Student: What are the two sequences, and where does the binder sit?

Tutor: The target is a glutaredoxin family protein from unclassified Caballeronia, and the binder is an antibody Fv, a heavy (H:) and a light (L:) variable domain.
Target sequence: MSQSPGAPFILYGRAWCHLCEDMRAELEPIAEQFGRAILWIDIDEDPALEARYDERVPVLMLAGVELCQYRLDANAVRAALDQG
Starting binder, VH then VL: VH: DVQLQESGPSLVKPSQTLSLTCSVTGDSISRGDWSWIRKFPGNRLEYMGYVLGRRLITYNPSLKSRISITRDTSKNQYYLDLNSVTTEDTATYYCANNSMEYWGQGTLVTVSA VL: DIVLTQSPATLSVTPGNSVSLSCRASQSVHSLLHWYQQKSHESPRLLIKFASQSLSGIPSRFSGSGSGTDFTLSINSVETEDFGMYFCQQGLNWPFTFGGGTKLEIK

Structure prediction before any mutation:
């Protein structure tokens, strides 16, 4: 609690999206390892997000920085968290 | 128990570089995320930037190439440099960790001819 | 940038009464909305994170609610130490932004 985890991962996706489900599943153990939450956001529930991300999902963000899209890039994610 | 403390000059002349240090005790700056925030006269707060982990550094676009955030893990300190300041950069500057649970006491920097 | 509009700008209250402070976002921030208190000559203090999660040590009279664009900080039975400024902050889209604040003062 006093050492609260940093900013959550933001995962933009949509229902019935196998790439989105795959990225989420691959991200979960990494997020757990670093104590970071994953906030799933369905772009179809927000017209502005749908307009922005329509053909781009899944998109993974951390603290305002896009880390990867379509497939999880575990090396990029771990590098952003600077796992030593 | 995490503590953050800002240090640096309280008066800077226009066109100079404002340089501040945040000293951290009770936690390592090599973990987590570490931020600079400033509060202008009139209670407007601005999130200036942060370092995430060891390599990600993100700056508010409003500050563009004027801002630099660096760190020295051996001293457990991170730093703010703001170039080419004007009187509009007069503010109280805070360092904070990413969860914003721990803030420094703040340091007022006045930019005046 | 996501604009956060806080209302009212000033809220005068007699201790013991309850108040609600509003924060409205220009676009959805989902649950990534945080509330801070700042008293005179002090640093901001995080009260509520992720819209409704109280930090350890925050009095139970503080609570947060809302999601999307409309958020509320409630203070039940205001105490004299509660007077000061209150800010909301969104953590979804960079740059993260703060509201203009609500001043809570004695009536």
Residues are numbered sequentially along each chain, not in an antibody scheme. Structures and outcomes alike are computed, by comparing how a structure prediction model scores each interface; nothing here is measured.

The site combines loops around target Ser4 to Pro8 and Ala63 to Gly64, greasy strand residues such as Ile10, Leu39 and Leu62, and the C-terminal stretch from Ala79 to Gly84. Charge comes from target Arg36, Arg52, Asp46 and Asp82. In the starting model, H:Asp33 forms a salt bridge with target Arg36, and H:Arg54 forms one with target Asp82. H:Tyr50 packs on target Ala63 and hydrogen-bonds to its backbone, while H:Leu52 covers target Leu62. On the light chain, L:Leu32 and L:Leu92 pack on target Ile10, L:Phe50 on target Pro8 and L:Phe96 on target Ala63.

Student: The first step makes two heavy-chain mutations, H:Asp33Phe in CDR-H1 and H:Tyr102His in CDR-H3. What happens?

Tutor: A large predicted loss, so the starting design stays the reference. H:Asp33 had its salt bridge with target Arg36, while H:Tyr102 made only slight contact with target Ser2. The model finds no dependable placement for the variant. Phenylalanine has no charge to offer an arginine, which may contribute, but the two mutations are not separated.

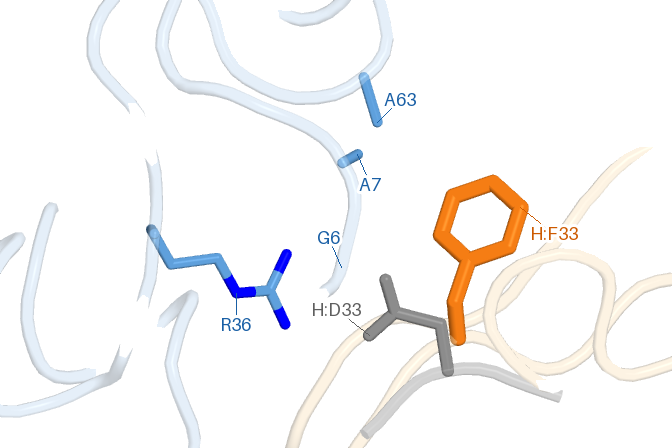
H:Asp33Phe, with the old side chain in gray, the new one in orange and target Gly6, Ala7, Arg36 and Ala63 in blue. Dashes in these pictures mark polar contacts in a single prediction; the text counts only contacts that most of the models share.

Student: Next come H:Asp33Glu, H:Ser99Asn in CDR-H3 and L:Asn93Asp in CDR-L3.

Tutor: This trio comes out ahead in the prediction and becomes the reference. H:Glu33 keeps the salt bridge with target Arg36 and adds a hydrogen bond to the backbone of target Ala7. H:Asn99 gains one to the backbone of target Pro5, where serine only grazed the loop. L:Asp93 now pairs with target Arg52. Acids facing two arginines probably help, though the credit can't be divided among the three.

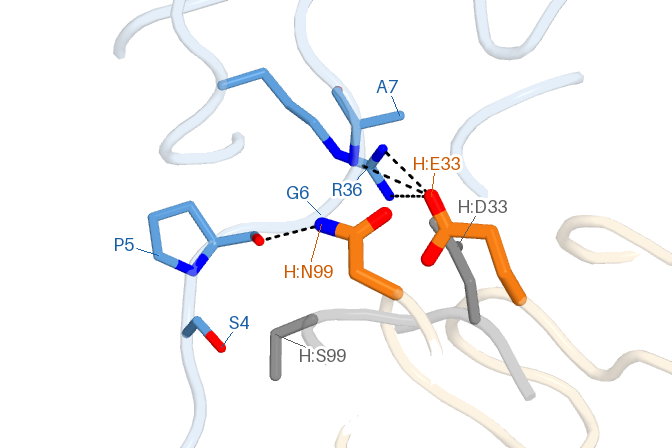
H:Asp33Glu and H:Ser99Asn beside target Ser4, Pro5, Gly6, Ala7 and Arg36.

Student: What do H:Leu56Asn in CDR-H2 and the light-chain framework mutation L:Lys49Leu do to that reference?

Tutor: They leave the prediction about level, so neither is carried forward. H:Leu56 packs on target Val65 and Ala80; asparagine keeps only Val65. L:Leu49 packs on target Pro5, which lysine merely brushed, but L:Trp94 loses its packing on target Gly64. Small gains and losses seem to offset each other.

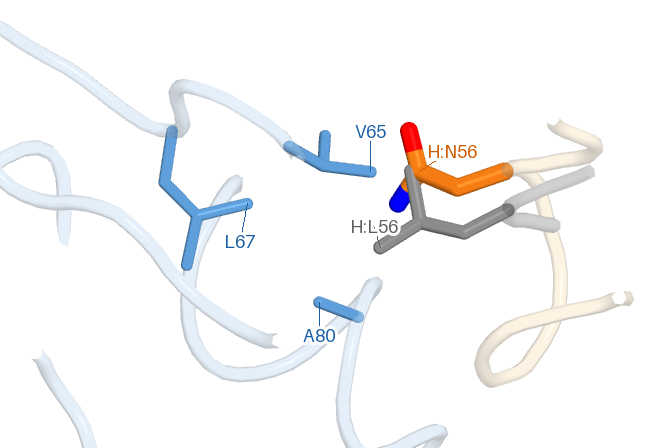
H:Leu56Asn near target Val65, Leu67 and Ala80.

Student: And H:Gly53Asn with H:Leu56Tyr, both in CDR-H2, plus L:Phe50Ile in CDR-L2?

Tutor: Together they are expected to hurt badly, and the reference stands. H:Gly53 lies lightly against target Ala80 and Asp82, H:Leu56 packs on target Val65 and Ala80, and L:Phe50 packs on target Pro8. With all three changed, the model can't settle on a pose. Bulk added at two CDR-H2 positions may be hard to fit, but the culprit isn't isolated.

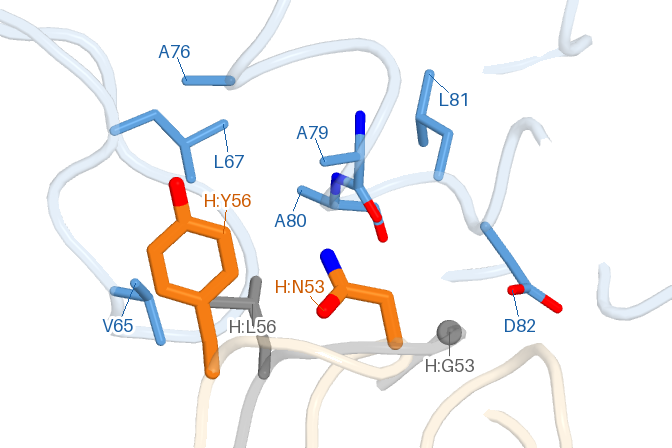
H:Gly53Asn and H:Leu56Tyr around target Val65, Leu67, Ala76, Ala79, Ala80, Leu81 and Asp82.

Student: Suppose H:Gly53Ser is made alone.

Tutor: Essentially no change is predicted, and glycine stays in the reference. The serine side chain does gain a hydrogen bond to the backbone of target Ala80, where glycine has no side chain to offer. One extra polar contact evidently isn't enough here to shift the prediction.

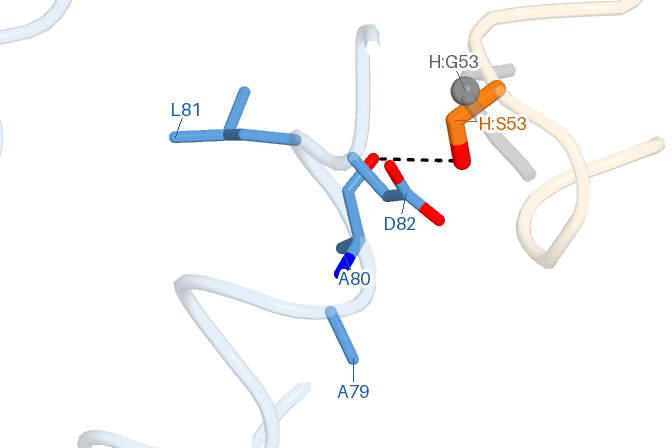
H:Gly53Ser against target Ala79, Ala80, Leu81 and Asp82.

Student: Now H:Asp27Leu in CDR-H1, H:Gly53Arg and L:Phe50Tyr, all at once.

Tutor: The set falls far behind in the prediction and is dropped. H:Asp27 hydrogen-bonds to target Gln3 in the reference, H:Gly53 sits close to target Ala80 and Asp82, and L:Phe50 covers target Pro8. None of these contacts can be traced reliably in the variant. Leucine can't replace aspartate's hydrogen bond, and arginine is far larger than glycine, but which mutation matters most is unknown.

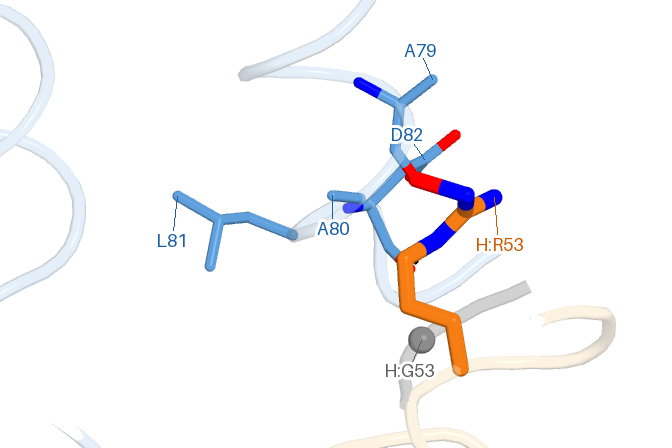
H:Gly53Arg with target Ala79, Ala80, Leu81 and Asp82.

Student: What if side chains shrink instead: H:Leu52Ala in CDR-H2, H:Tyr102Asn and L:Phe50Val?

Tutor: The result is about even, and the reference is kept. H:Ala52 loses the packing on target Leu62 and just touches target Ala80. L:Val50 no longer holds target Pro8, and position 102 has no steady contact either way. H:Arg54 also gives up its salt bridge with target Asp82, though its backbone bonds to that of target Ala79. The contacts lost would suggest a worse result, so they don't fully explain this one.

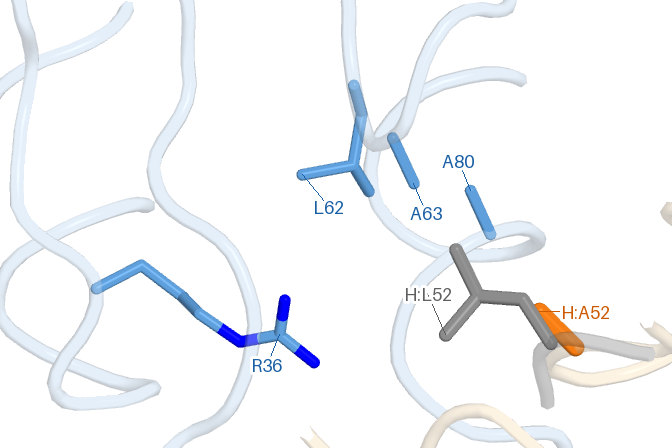
H:Leu52Ala near target Arg36, Leu62, Ala63 and Ala80.

Student: How about H:Arg31Asn in CDR-H1 with H:Arg55Trp in CDR-H2?

Tutor: No real difference is predicted, and both arginines stay. The backbone of H:Arg31 hydrogen-bonds to target Asp82; H:Asn31 loses that and only skims target Gln83. H:Trp55 still packs on target Ala79, as arginine did, and its side chain adds a hydrogen bond to that residue's backbone. The loss and the gain may roughly cancel.

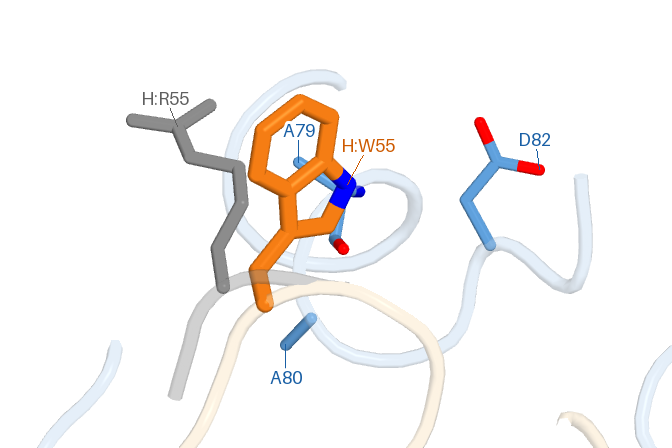
H:Arg55Trp over target Ala79, Ala80 and Asp82.

Student: Then H:Gly26Val and H:Asp27Gly in CDR-H1, together with H:Tyr50Pro in CDR-H2.

Tutor: This is a large predicted loss, and the reference is unchanged. H:Tyr50 both packs on target Ala63 and hydrogen-bonds to its backbone, and H:Asp27 bonds to target Gln3; H:Gly26 has no steady contact. No trustworthy pose remains. Proline has neither tyrosine's ring nor its hydroxyl, a plausible part of the trouble, though three mutations share the blame.

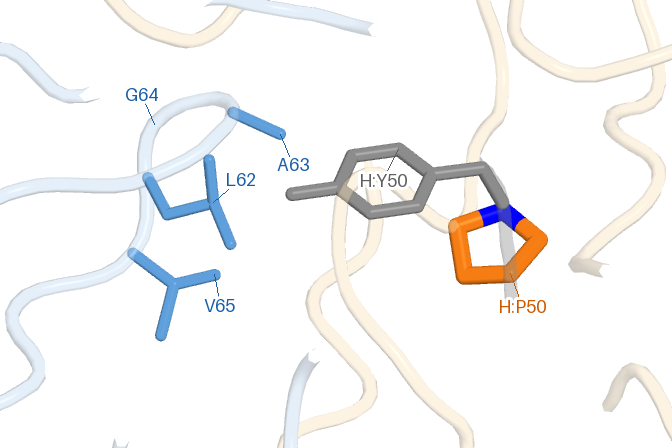
H:Tyr50Pro, laid onto the earlier design's pose, with target Leu62, Ala63, Gly64 and Val65.

Student: Does swapping arginine for lysine matter, with H:Arg31Lys and H:Arg54Lys?

Tutor: Hardly, by this prediction; the pair scores about the same and isn't adopted. H:Lys54 keeps both the packing and the salt bridge with target Asp82, as expected when one positive charge replaces another. H:Lys31 loses its backbone hydrogen bond to target Asp82, and H:Glu33 loses its bond to the backbone of target Ala7.

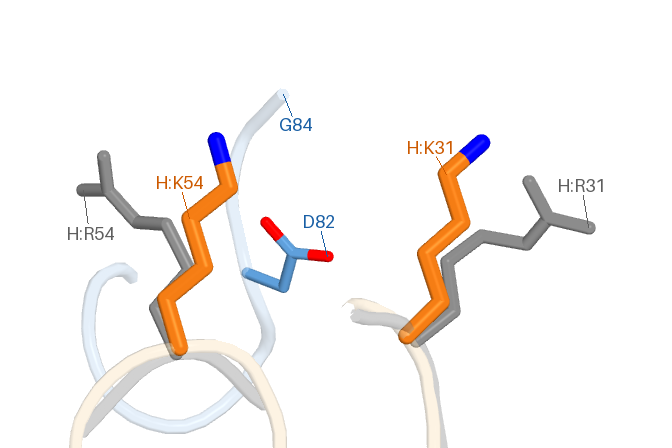
H:Arg54Lys and H:Arg31Lys facing target Asp82 and Gly84.

Student: So what if that charge goes entirely, with H:Arg54Ala on its own?

Tutor: Again the prediction barely moves, and arginine remains. Alanine drops the salt bridge and the packing, leaving faint contact with target Ala79 and Asp82. This pair of charges therefore seems to add little in the model, perhaps because it costs water contacts to form.

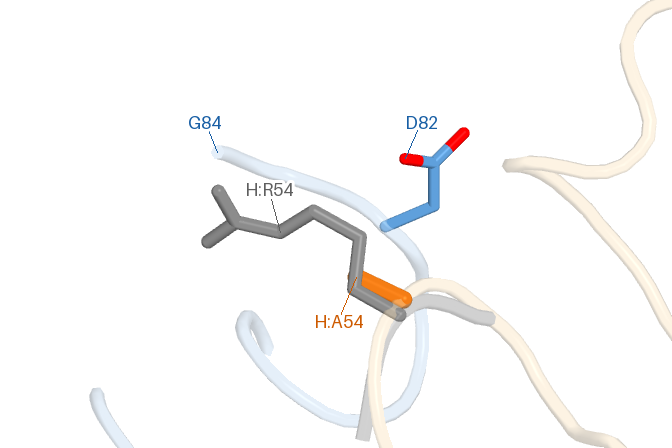
H:Arg54Ala beside target Asp82 and Gly84.

Student: The next step combines H:Leu52Trp, L:Ser56Lys in CDR-L2 and L:Phe96Thr in CDR-L3.

Tutor: It comes out far behind in the prediction, so nothing carries over. H:Leu52 packs on target Leu62 and L:Phe96 on target Ala63, while L:Ser56 has no steady contact. The model loses any firm placement. Threonine offers much less greasy surface than phenylalanine, and tryptophan is much bulkier than leucine; either could contribute.

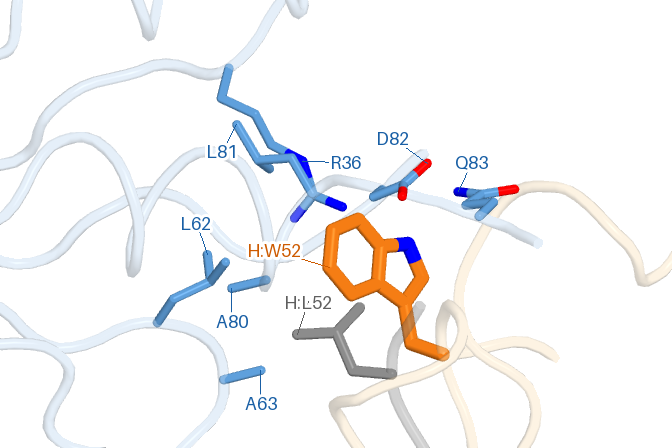
H:Leu52Trp among target Arg36, Leu62, Ala63, Ala80, Leu81, Asp82 and Gln83.

Student: And H:Tyr102Ser by itself?

Tutor: It's a tie in the prediction, and tyrosine stays. Neither side chain holds the target steadily, which fits a neutral result. The one listed loss is nearby, where H:Asn99 gives up its hydrogen bond to the backbone of target Pro5.

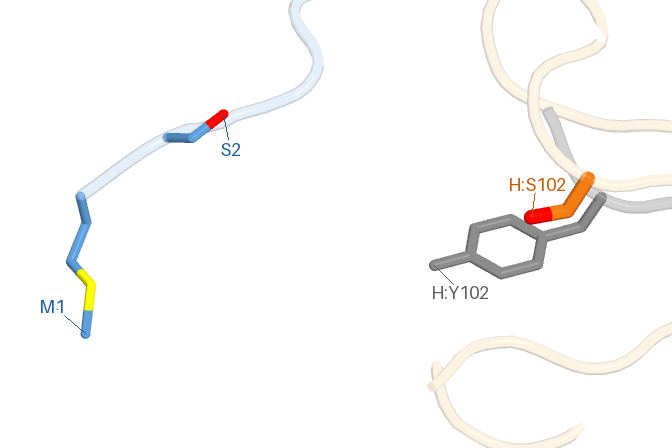
H:Tyr102Ser near target Met1 and Ser2.

Student: What about H:Thr58Gly, at the far end of CDR-H2?

Tutor: This single mutation is expected to help, and it joins the reference. Oddly, it removes a contact: threonine packs on target Val65 and glycine doesn't. H:Glu33 now packs on target Gly6, but that is a modest exchange, and the contacts don't really explain the gain.

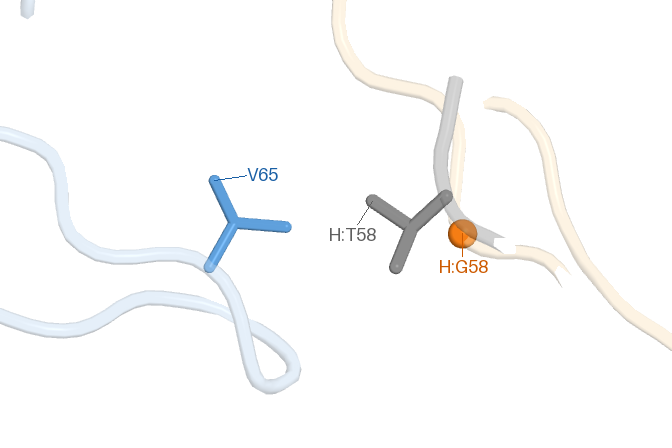
H:Thr58Gly at target Val65.

Student: On that new reference, try H:Leu52Tyr with H:Gly53Ser.

Tutor: The pair brings a further predicted gain and becomes the reference. The pose shifts. H:Leu52 packed on target Leu62; H:Tyr52 packs on target Arg36, Leu81 and Gln83, and its backbone bonds to target Gln83. H:Ser53 hydrogen-bonds to the backbone of target Ala80 and packs on target Gln83, which H:Ser30 and H:Arg71 also reach. H:Glu101 loses its bond to target Ser4, and H:Glu33 its packing on target Gly6. The broader grip on the C-terminal stretch probably outweighs those losses. Serine alone was neutral earlier, which hints that tyrosine matters, but that test used an older reference.

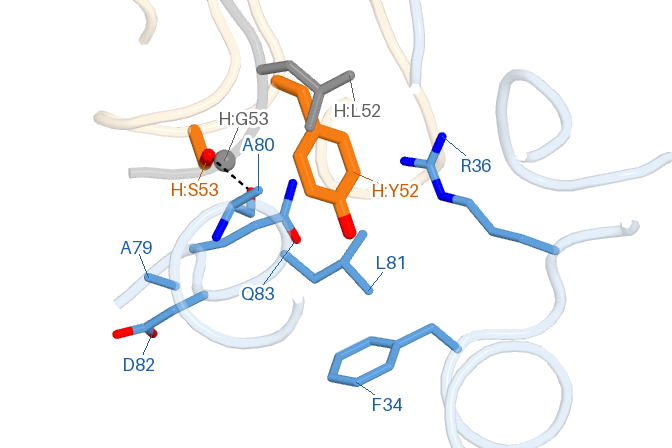
H:Leu52Tyr and H:Gly53Ser with target Phe34, Arg36, Ala79, Ala80, Leu81, Asp82 and Gln83.

Student: Since H:Ser30 in CDR-H1 is now at the interface, what does H:Ser30Arg do?

Tutor: Nothing notable in the prediction, so serine stays. The backbone bond to target Gln83 survives, and the longer side chain packs there too. H:Tyr52 and H:Arg71 gain hydrogen bonds to target Gln83, but H:Ser53 and H:Arg71 lose packing on it, and H:Asn98 loses its bond to the backbone of target Pro5. The contacts are mostly reshuffled.

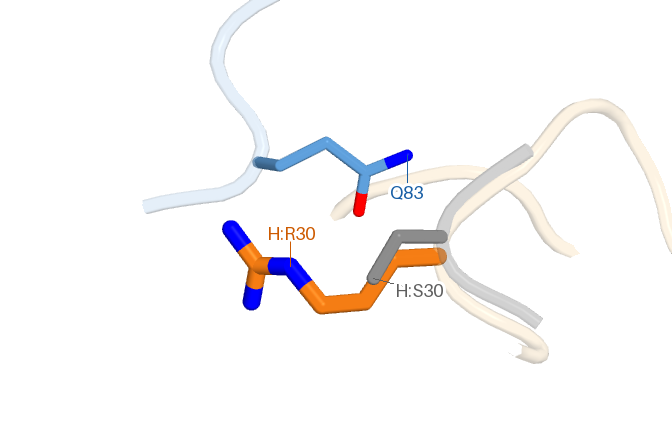
H:Ser30Arg next to target Gln83.

Student: Next, H:Tyr50Val, H:Tyr52Gly and H:Glu101Ser in CDR-H3.

Tutor: These are expected to hurt severely, and the reference holds. Both tyrosines lose their rings and hydroxyls, putting at risk the contacts with target Ala63 and with Arg36, Leu81 and Gln83. H:Glu101 only grazes target Gln3. The model gives no reliable pose, and the mutations can't be judged singly.

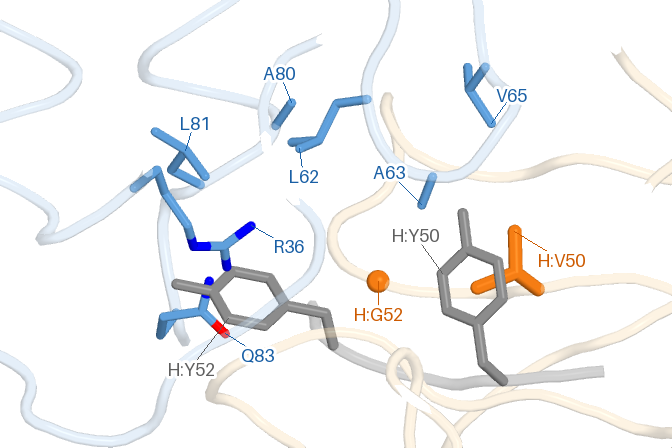
H:Tyr52Gly and H:Tyr50Val around target Arg36, Leu62, Ala63, Val65, Ala80, Leu81 and Gln83.

Student: And if the replacements stay large and greasy: H:Tyr50Leu, H:Tyr52Trp and H:Tyr102Ser?

Tutor: Another large predicted loss; the reference is kept. Leucine can't make tyrosine's side-chain hydrogen bond to the backbone of target Ala63, and tryptophan is bulkier than the tyrosine packed on target Arg36, Leu81 and Gln83. Again no pose is dependable. H:Tyr102Ser was neutral alone, so suspicion falls on the other two, together or singly.

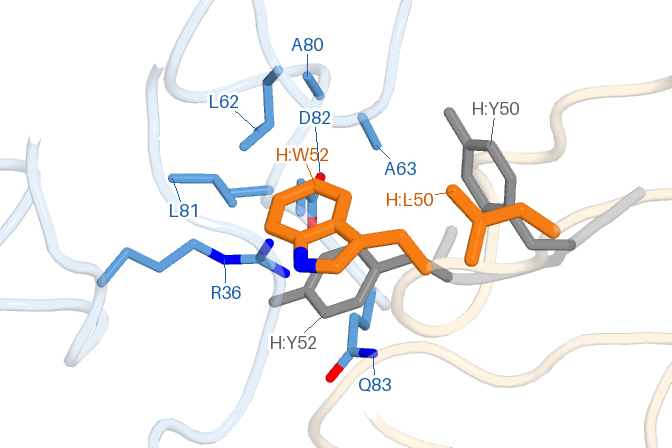
H:Tyr52Trp and H:Tyr50Leu, laid onto the earlier design's pose, with target Arg36, Leu62, Ala63, Ala80, Leu81, Asp82 and Gln83.

Student: Which design finishes best?

Tutor: The one carrying H:Asp33Glu, H:Leu52Tyr, H:Gly53Ser, H:Thr58Gly, H:Ser99Asn and L:Asn93Asp. It is predicted to be far better than the start, with moderate confidence in its interface.
Final binder, VH then VL: VH: DVQLQESGPSLVKPSQTLSLTCSVTGDSISRGEWSWIRKFPGNRLEYMGYVYSRRLIGYNPSLKSRISITRDTSKNQYYLDLNSVTTEDTATYYCANNNMEYWGQGTLVTVSA VL: DIVLTQSPATLSVTPGNSVSLSCRASQSVHSLLHWYQQKSHESPRLLIKFASQSLSGIPSRFSGSGSGTDFTLSINSVETEDFGMYFCQQGLDWPFTFGGGTKLEIK

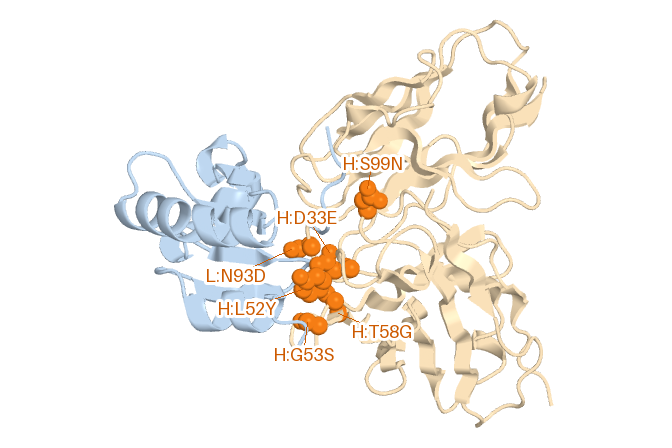
The whole final complex, with the target in pale blue, the binder in pale orange and the side chains that differ from the start as orange spheres.

Student: So what does this target want from a binder?

Tutor: The predictions favor an acid at H:33 for target Arg36, with glutamate also reaching the backbone of target Ala7, and an acid at L:93 for target Arg52. They favor tyrosine at H:50, which packs on target Ala63 and bonds to its backbone; proline, valine and leucine there all appear in sets that fall far behind, though never alone. At H:52, tyrosine beside H:Ser53 suits the C-terminal stretch, while both sets with tryptophan do badly. At H:53, small is safer: serine is tolerated, whereas asparagine and arginine occur only in losing sets.

On the light chain, the greasy residues L:Leu32, L:Leu92 and L:Phe96 cover target Ile10 and Ala63 and are worth keeping, although only L:Phe96 was changed, and in company. L:Phe50 covers target Pro8, but its importance is unclear, since valine appears in a neutral set.

Other positions look forgiving: H:31, H:54 and H:55 accept the changes tried, and H:102 accepts serine. Glycine at H:58 helps for reasons the contacts don't show. Above all, avoid removing the charge at H:33, losing the tyrosine at H:50, or crowding H:52 and H:53, and test those mutations singly, because most of the large losses came from combinations.